# Side-chain changes in a minibinder against Xenorhabdus VapA

The target is the putative virulence associated protein VapA from Xenorhabdus.

Target sequence: MIDAINENEIKVQALKVFSKEMQGKLEQNKLDEIYKKFLLGEKGYAYKSRPYITSYVFYTHVELAVSNGFIFIGHGNVVDSPGSGSYWGKLYAKDFDKLRANTDSFWYISDLTSGIFLFFDLNSTLLANFVGFGISSVLSSGTGYGSWSSVH

Starting binder sequence: NLLKKLMKKAIKLLKELLPFMKKKDKKMAKEKIKLMKADPTKKTYSKAFNFVVKFVTKHDDEDDEEDKKMLKVAQKIIKTAYKVIQELKKQ

This is the structural model for those sequences.
Amino acid sequence: MIDAINENEIKVQALKVFSKEMQGKLEQNKLDEIYKKFLLGEKGYAYKSRPYITSYVFYTHVELAVSNGFIFIGHGNVVDSPGSGSYWGKLYAKDFDKLRANTDSFWYISDLTSGIFLFFDLNSTLLANFVGFGISSVLSSGTGYGSWSSVH
Amino acid sequence: NLLKKLMKKAIKLLKELLPFMKKKDKKMAKEKIKLMKADPTKKTYSKAFNFVVKFVTKHDDEDDEEDKKMLKVAQKIIKTAYKVIQELKKQ
Repeated sequence: MIDAINENEIKVQALKVFSKEMQGKLEQNKLDEIYKKFLLGEKGYAYKSRPYITSYVFYTHVELAVSNGFIFIGHGNVVDSPGSGSYWGKLYAKDFDKLRANTDSFWYISDLTSGIFLFFDLNSTLLANFVGFGISSVLSSGTGYGSWSSVH
Repeated sequence: NLLKKLMKKAIKLLKELLPFMKKKDKKMAKEKIKLMKADPTKKTYSKAFNFVVKFVTKHDDEDDEEDKKMLKVAQKIIKTAYKVIQELKKQ
């Protein structure tokens, strides 16, 4: 297993992909801010979380259930083969109430055995991140929109 | 050769996953193994690959030592099957 595998290595690779995809779409100072928060910043509180991803070629569905009884549901337009996946890991947020109230968009990267999700407000400020491992046949990255709700 | 080795490994690993499955899933997995042996193509390996992913996604108990063992075997299957599919694409 990859218990002690360098989480920072996975994060650095994800940031390289994110930066390339967001070039020309976000100002450089915003990209630098996201980099600082995601790789170098304090993580905040850790919440057990289980994301699920499903790809329908031109449409990607994401669900991210958190152990505190909330779920994120999001959608993106990513060109990829049909498939699905799930990961186990931690959602890190400094302020979960702020996260669930202000999340506008997300970015993800899914690989065979690891996955990362970034959550943003309307100003592209990083509100939270998920890092985890699992299994997926969806090998893609992209942006989308979504929101949090209670699973009560 | 490399492809033959990868194919044998993928089948061996899928067989190692069988003890974690209930009767219905075990029957489906055995059918995937049969097809992988009889018709070793991108299609049969892709179907086995996706079957394993779907099987794992049905499991919710991350603290169970049994599920941790299952996940490790499943991850090895996925990595191996992906390599097989990539090698078959070169042909």

All structures and effects on binding described here are computed predictions, not measurements.

## Design 1: K79P

K79P is predicted to destabilize the complex severely relative to the starting design. Binder K79, in helix 4, rests against target T113, whereas the proline variant cannot be placed reliably on the target. Proline lacks a backbone NH and probably disrupts the helix.

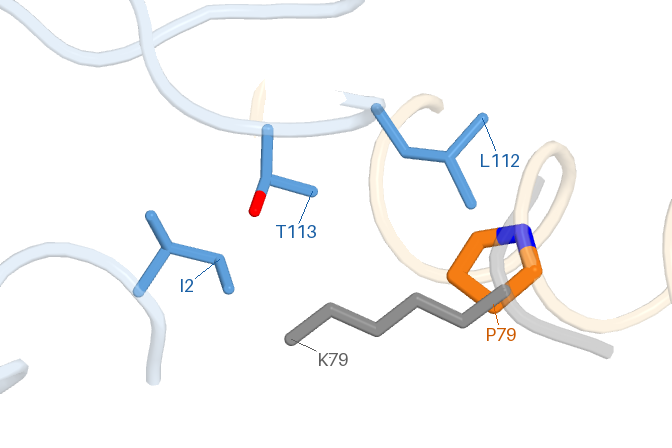
K79P near target I2, L112 and T113, with the old side chain gray, the new one orange and target residues blue. Throughout, dashed lines are the polar contacts of just the one model drawn; only those that persist from model to model count as bonds in the text.

## Design 2: L71R

With L71R, predicted binding is weaker. The helix 4 leucine lies against target W88, F133 and G134, and arginine keeps only W88. Neighboring contacts rearrange, and binder H59 loses its backbone hydrogen bond to target R50. A charged side chain seems a poor match for this largely nonpolar patch.

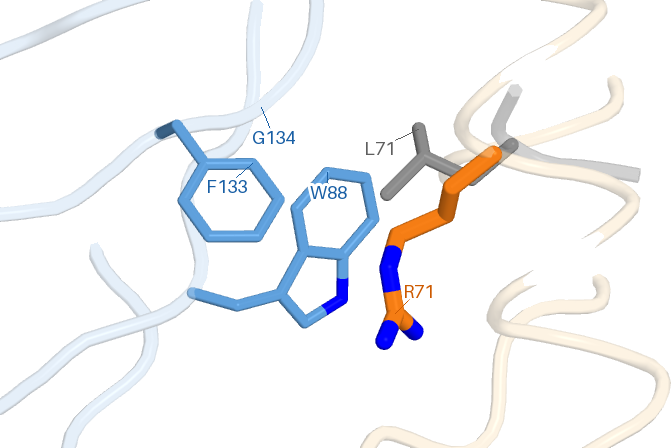
L71R beside target W88, F133 and G134.

## Design 3: H59D/L71H/Q75L

H59D/L71H/Q75L brings a large predicted loss, and the starting design is retained. Originally, binder H59 makes a backbone hydrogen bond to target R50, L71 covers the patch around target W88, and Q75 meets target T113 and hydrogen-bonds to the G134 backbone. The variant has no dependable binding mode, and no single change can be blamed.

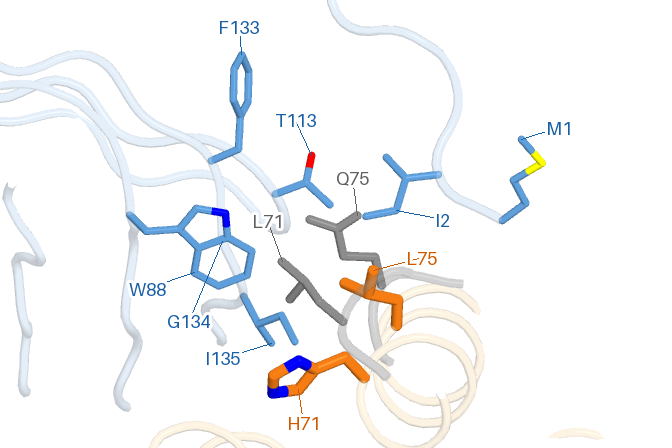
Q75L and L71H, with target residues including W88, T113, F133 and G134.

## Design 4: D61G

D61G is predicted to stabilize the complex and is carried forward. The loop aspartate has no lasting target contact, while glycine grazes target R50 and W88. Binder V56 gains a backbone hydrogen bond to R50, although binder N50, V53 and E62 lose contact with target S137, S136 and W88, respectively. Glycine's flexibility may let the loop settle more favorably.

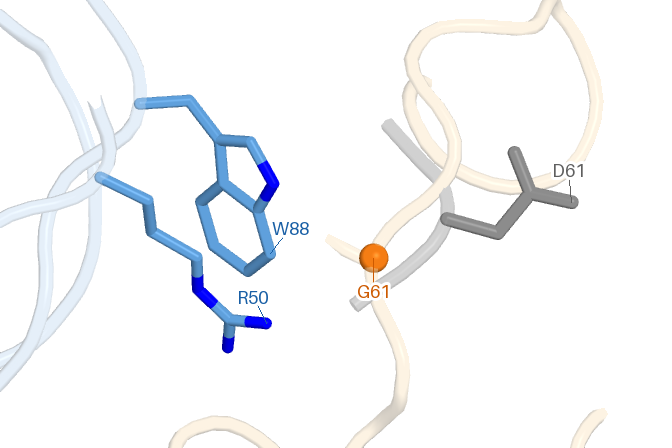
D61G next to target R50 and W88.

## Design 5: V56A/T57Y/D60S

Predicted binding is much weaker with V56A/T57Y/D60S. In the best design so far, V56 in helix 3 sits against target W88 and I135, T57 lies over target G85 and S86, and D60 brushes target R50. The variant's placement is uncertain. Lost nonpolar surface or crowding by tyrosine could be responsible, but the effects cannot be separated.

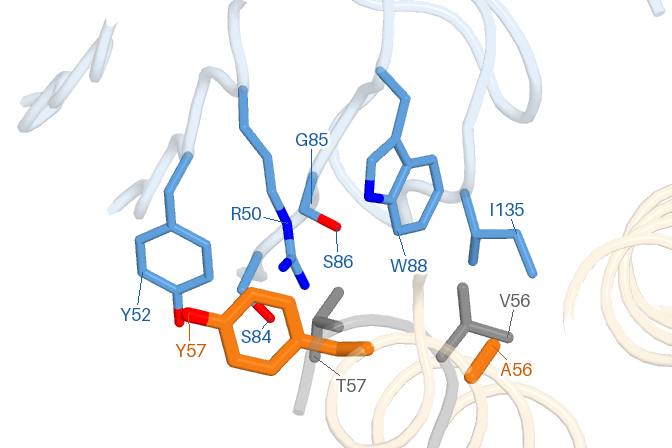
T57Y and V56A, with target residues including R50, G85, S86, W88 and I135.

## Design 6: H59M

H59M leaves predicted binding essentially unchanged and is not kept. Both residues make a backbone hydrogen bond to target R50, which suggests that this loop position contributes mainly through its main chain.

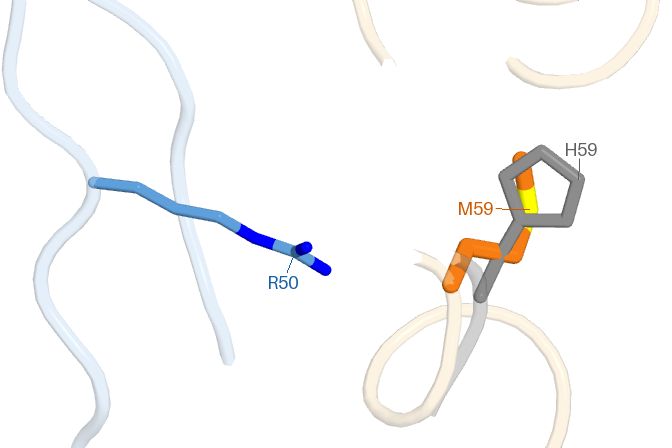
H59M alongside target R50.

## Design 7: T41N/G61D/I78V

T41N/G61D/I78V is predicted to be about neutral and is set aside. Binder position 41 has no persistent target contact with either residue, and the restored D61 only skims target W88. V78 keeps target I135 but loses L112, and the backbone hydrogen bond from binder V56 to target R50 disappears. Binder T57 trades target G85 and S86 for Y52, while binder E62 regains W88, so gains and losses may cancel.

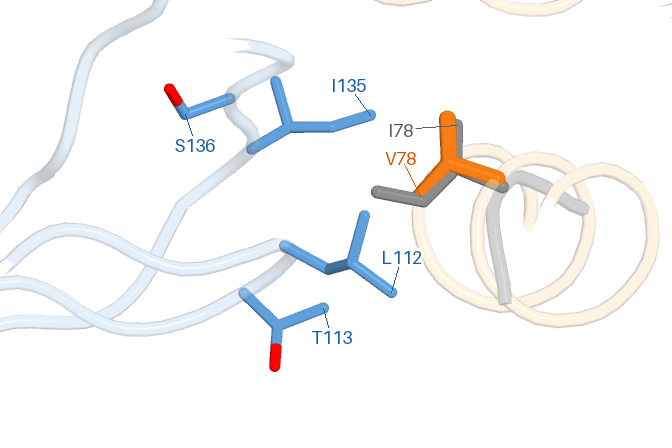
I78V among target L112, T113, I135 and S136.

## Design 8: Q75N

Q75N produces a large predicted loss. Glutamine extends from helix 4 to touch target T113 and hydrogen-bond to the G134 backbone, but asparagine yields no reliable bound arrangement. The same amide, held one methylene closer to the helix, plausibly falls short of its partner.

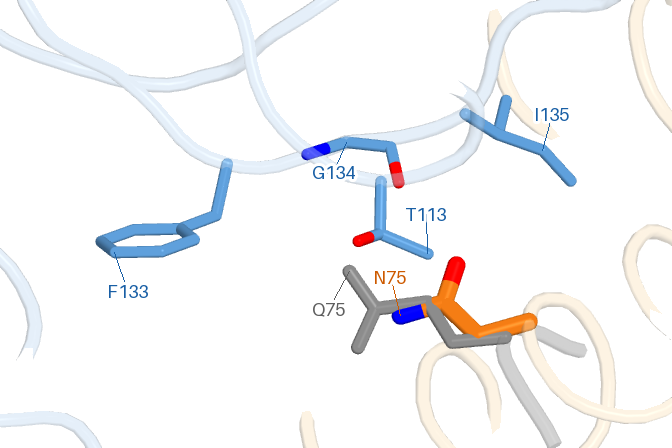
Q75N facing target T113, F133, G134 and I135.

## Design 9: A74W

A74W is predicted to destabilize the complex greatly. The helix 4 alanine makes only glancing contact with target I135, and the tryptophan variant cannot be positioned with confidence. There is probably too little room here for an indole ring.

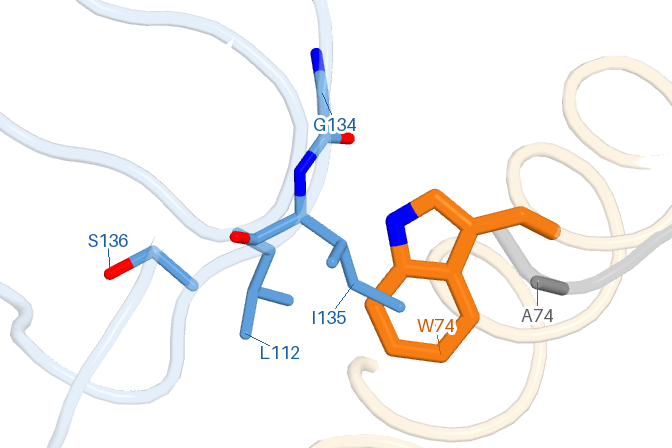
A74W laid onto the earlier design's pose, near target L112, G134, I135 and S136.

## Design 10: I78L

I78L weakens predicted binding. Isoleucine contacts both target L112 and I135, whereas leucine reaches only I135. Binder V56 loses its backbone hydrogen bond to target R50, though binder E62 gains a salt bridge to target K48. The two isomers are similarly nonpolar, so shape is the likely difference.

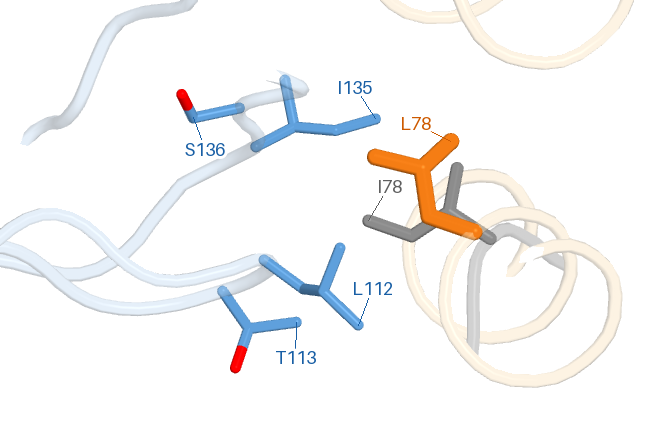
I78L with target L112, T113, I135 and S136.

## Design 11: L71D

For L71D, predicted binding is far weaker. Leucine lies against target W88 and G134 in the best design so far, and aspartate leaves the binding mode unresolved. Together with L71R, this suggests that the patch disfavors either charge, perhaps because charged groups are costly to remove from water.

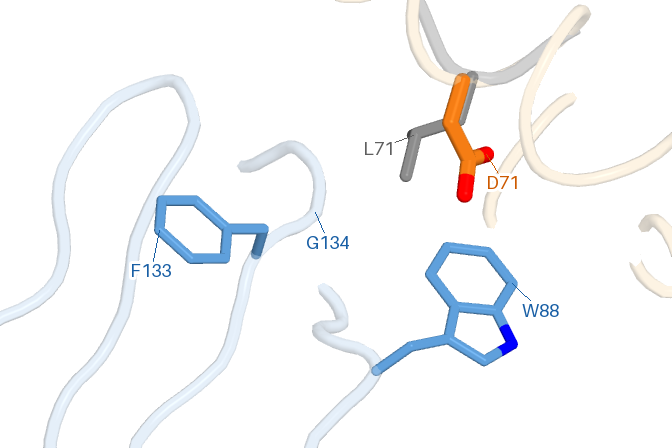
L71D laid onto the earlier design's pose, beside target W88, F133 and G134.

## Design 12: F49M/D60E/A74G

F49M/D60E/A74G gives a predicted gain, and all three changes join D61G. Binder M49 keeps phenylalanine's contact with target S137 but not L112. E60 replaces a faint contact with target R50 by a backbone hydrogen bond to target W88, and G74, like alanine, just grazes target I135.

In helix 3, binder N50 recovers its hydrogen bond to target S137, and V53 adds contacts with target S136 and S137. Binder V56 gives up target R50 and W88, and T57 leaves target G85. The helix may sit better overall, but no individual change can take the credit.

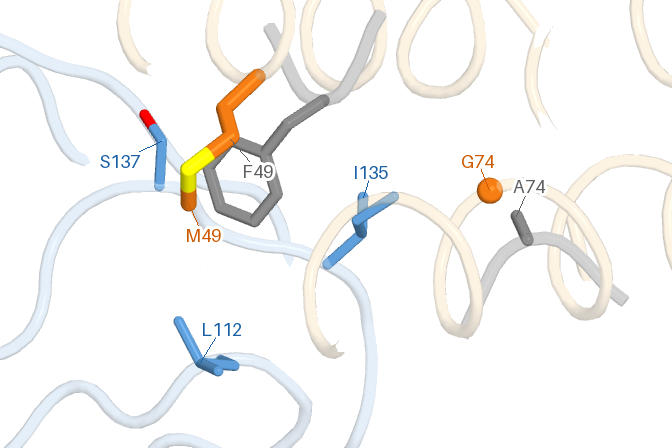
F49M and A74G near target L112, I135 and S137.

## Design 13: D63Y

D63Y is predicted to destabilize the complex markedly. The loop aspartate forms a salt bridge with target K48, whereas tyrosine leans on target W88. The binder shifts, separating its V53 from target S137 and breaking the backbone hydrogen bond between its T57 and target R50. The charge pair probably helps hold the binder in register.

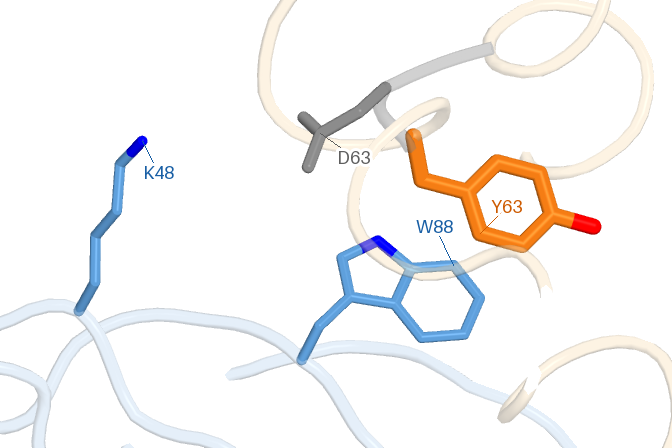
D63Y with target K48 and W88.

## Design 14: Q75F

A large predicted loss follows from Q75F. Glutamine contacts target T113 and the G134 backbone, while the phenylalanine variant has no well-defined position on the target. The ring cannot supply the side-chain hydrogen bond, and alongside Q75N this implies that both reach and polarity matter.

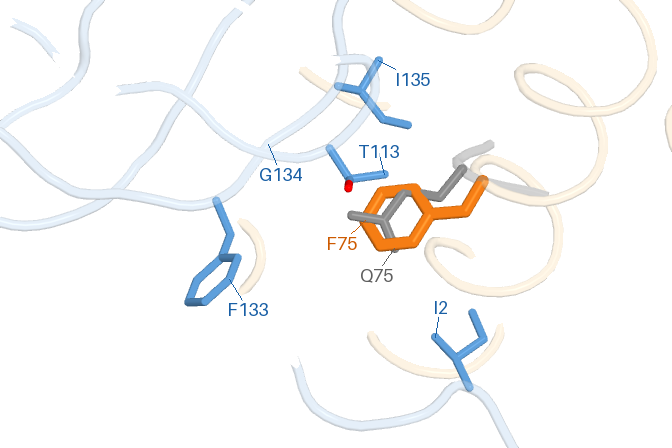
Q75F near target I2, T113, F133, G134 and I135.

## Design 15: T57F

T57F makes predicted binding much weaker. Both residues contact target Y52 and S86, but phenylalanine loses the backbone hydrogen bond to target R50. Its bulk may hold the end of helix 3 away from the target's strands.

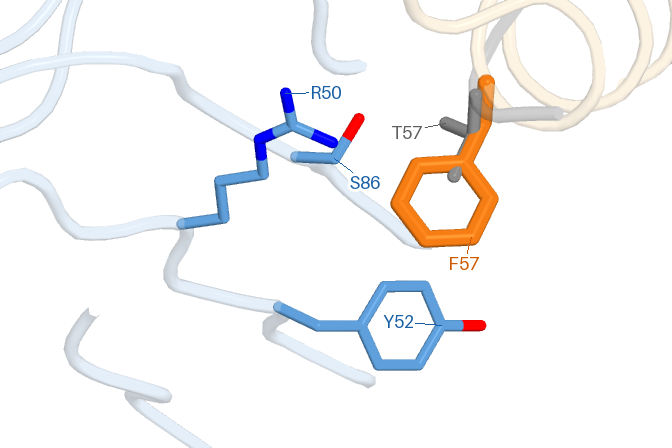
T57F beside target R50, Y52 and S86.

## Design 16: I78V

With I78V alone, predicted binding is stronger, and the change is kept. Valine and isoleucine both meet target L112 and I135, so the contacts do not explain the gain. In design 7, with a different background and accompanying changes, valine misses L112, which suggests that its fit depends on context.

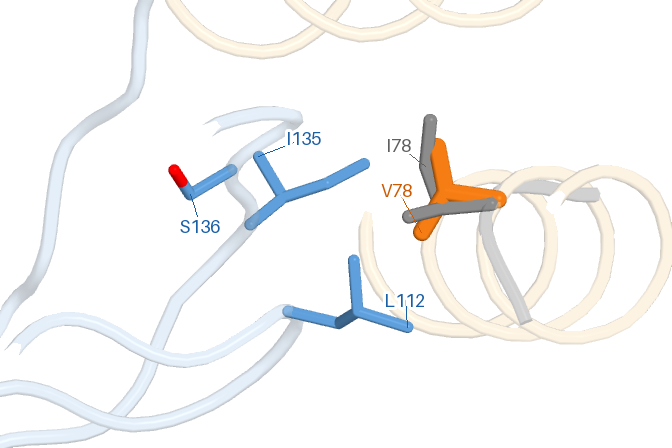
I78V next to target L112, I135 and S136.

## Design 17: T57S/E62P/Y82H

T57S/E62P/Y82H has no appreciable effect on predicted binding and is not adopted. Binder S57 retains the backbone hydrogen bond to target R50 and hydrogen-bonds to target S86, which threonine simply rests against. P62 still meets target W88, and H82 still meets target L112 and L139. Although binder L71 loses target I135, the largely preserved contacts may explain the tolerance.

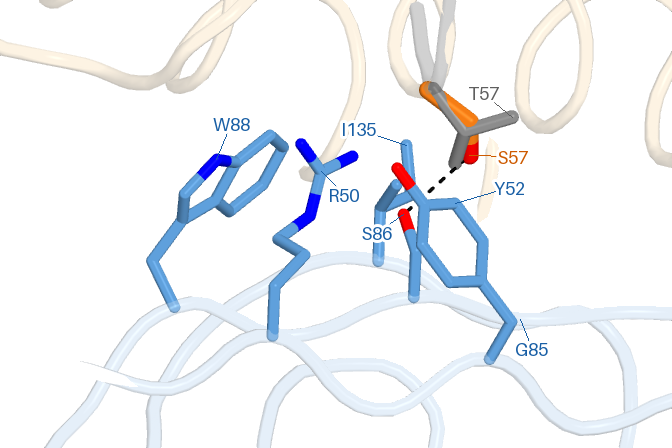
T57S, with target residues including R50, Y52, G85 and S86.

## Final design: F49M/D60E/D61G/A74G/I78V

Design 16 is the best overall. Its predicted binding is much stronger than that of the starting design, and its interface is modelled with confidence.

Final binder sequence: NLLKKLMKKAIKLLKELLPFMKKKDKKMAKEKIKLMKADPTKKTYSKAMNFVVKFVTKHEGEDDEEDKKMLKVGQKIVKTAYKVIQELKKQ

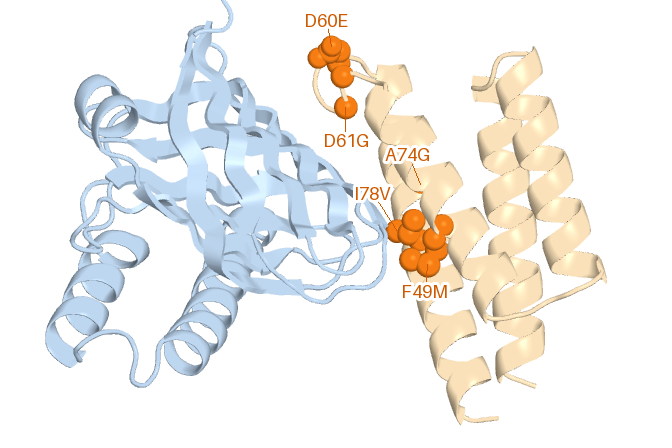
The whole final complex, with the target pale blue, the binder pale orange and side chains that differ from the start as orange spheres.

## What the predictions favor

Two binder helices and their connecting loop carry the modelled interface. In helix 4, the predictions favor leucine at 71 against target W88, glutamine at 75 to reach the target G134 backbone, and a compact, β-branched valine at 78 against target L112 and I135. Binder K79 and Y82 extend the contact to target T113 and L139.

In helix 3, M49, N50, V53 and V56 cover the target loop from I135 to S137, and position 57 suits a small hydroxyl side chain near target S86. In the binder's loop, the predictions favor glycine at 61 and aspartate at 63, the latter paired with target K48. Positions 59 and 60 make backbone hydrogen bonds to target R50 and W88, and 59 and 62 appear tolerant of substitution.

The changes to avoid are charge at 71, bulky rings at 57 or 74, leucine at 78, proline at 79, and loss of the aspartate at 63 or the glutamine at 75.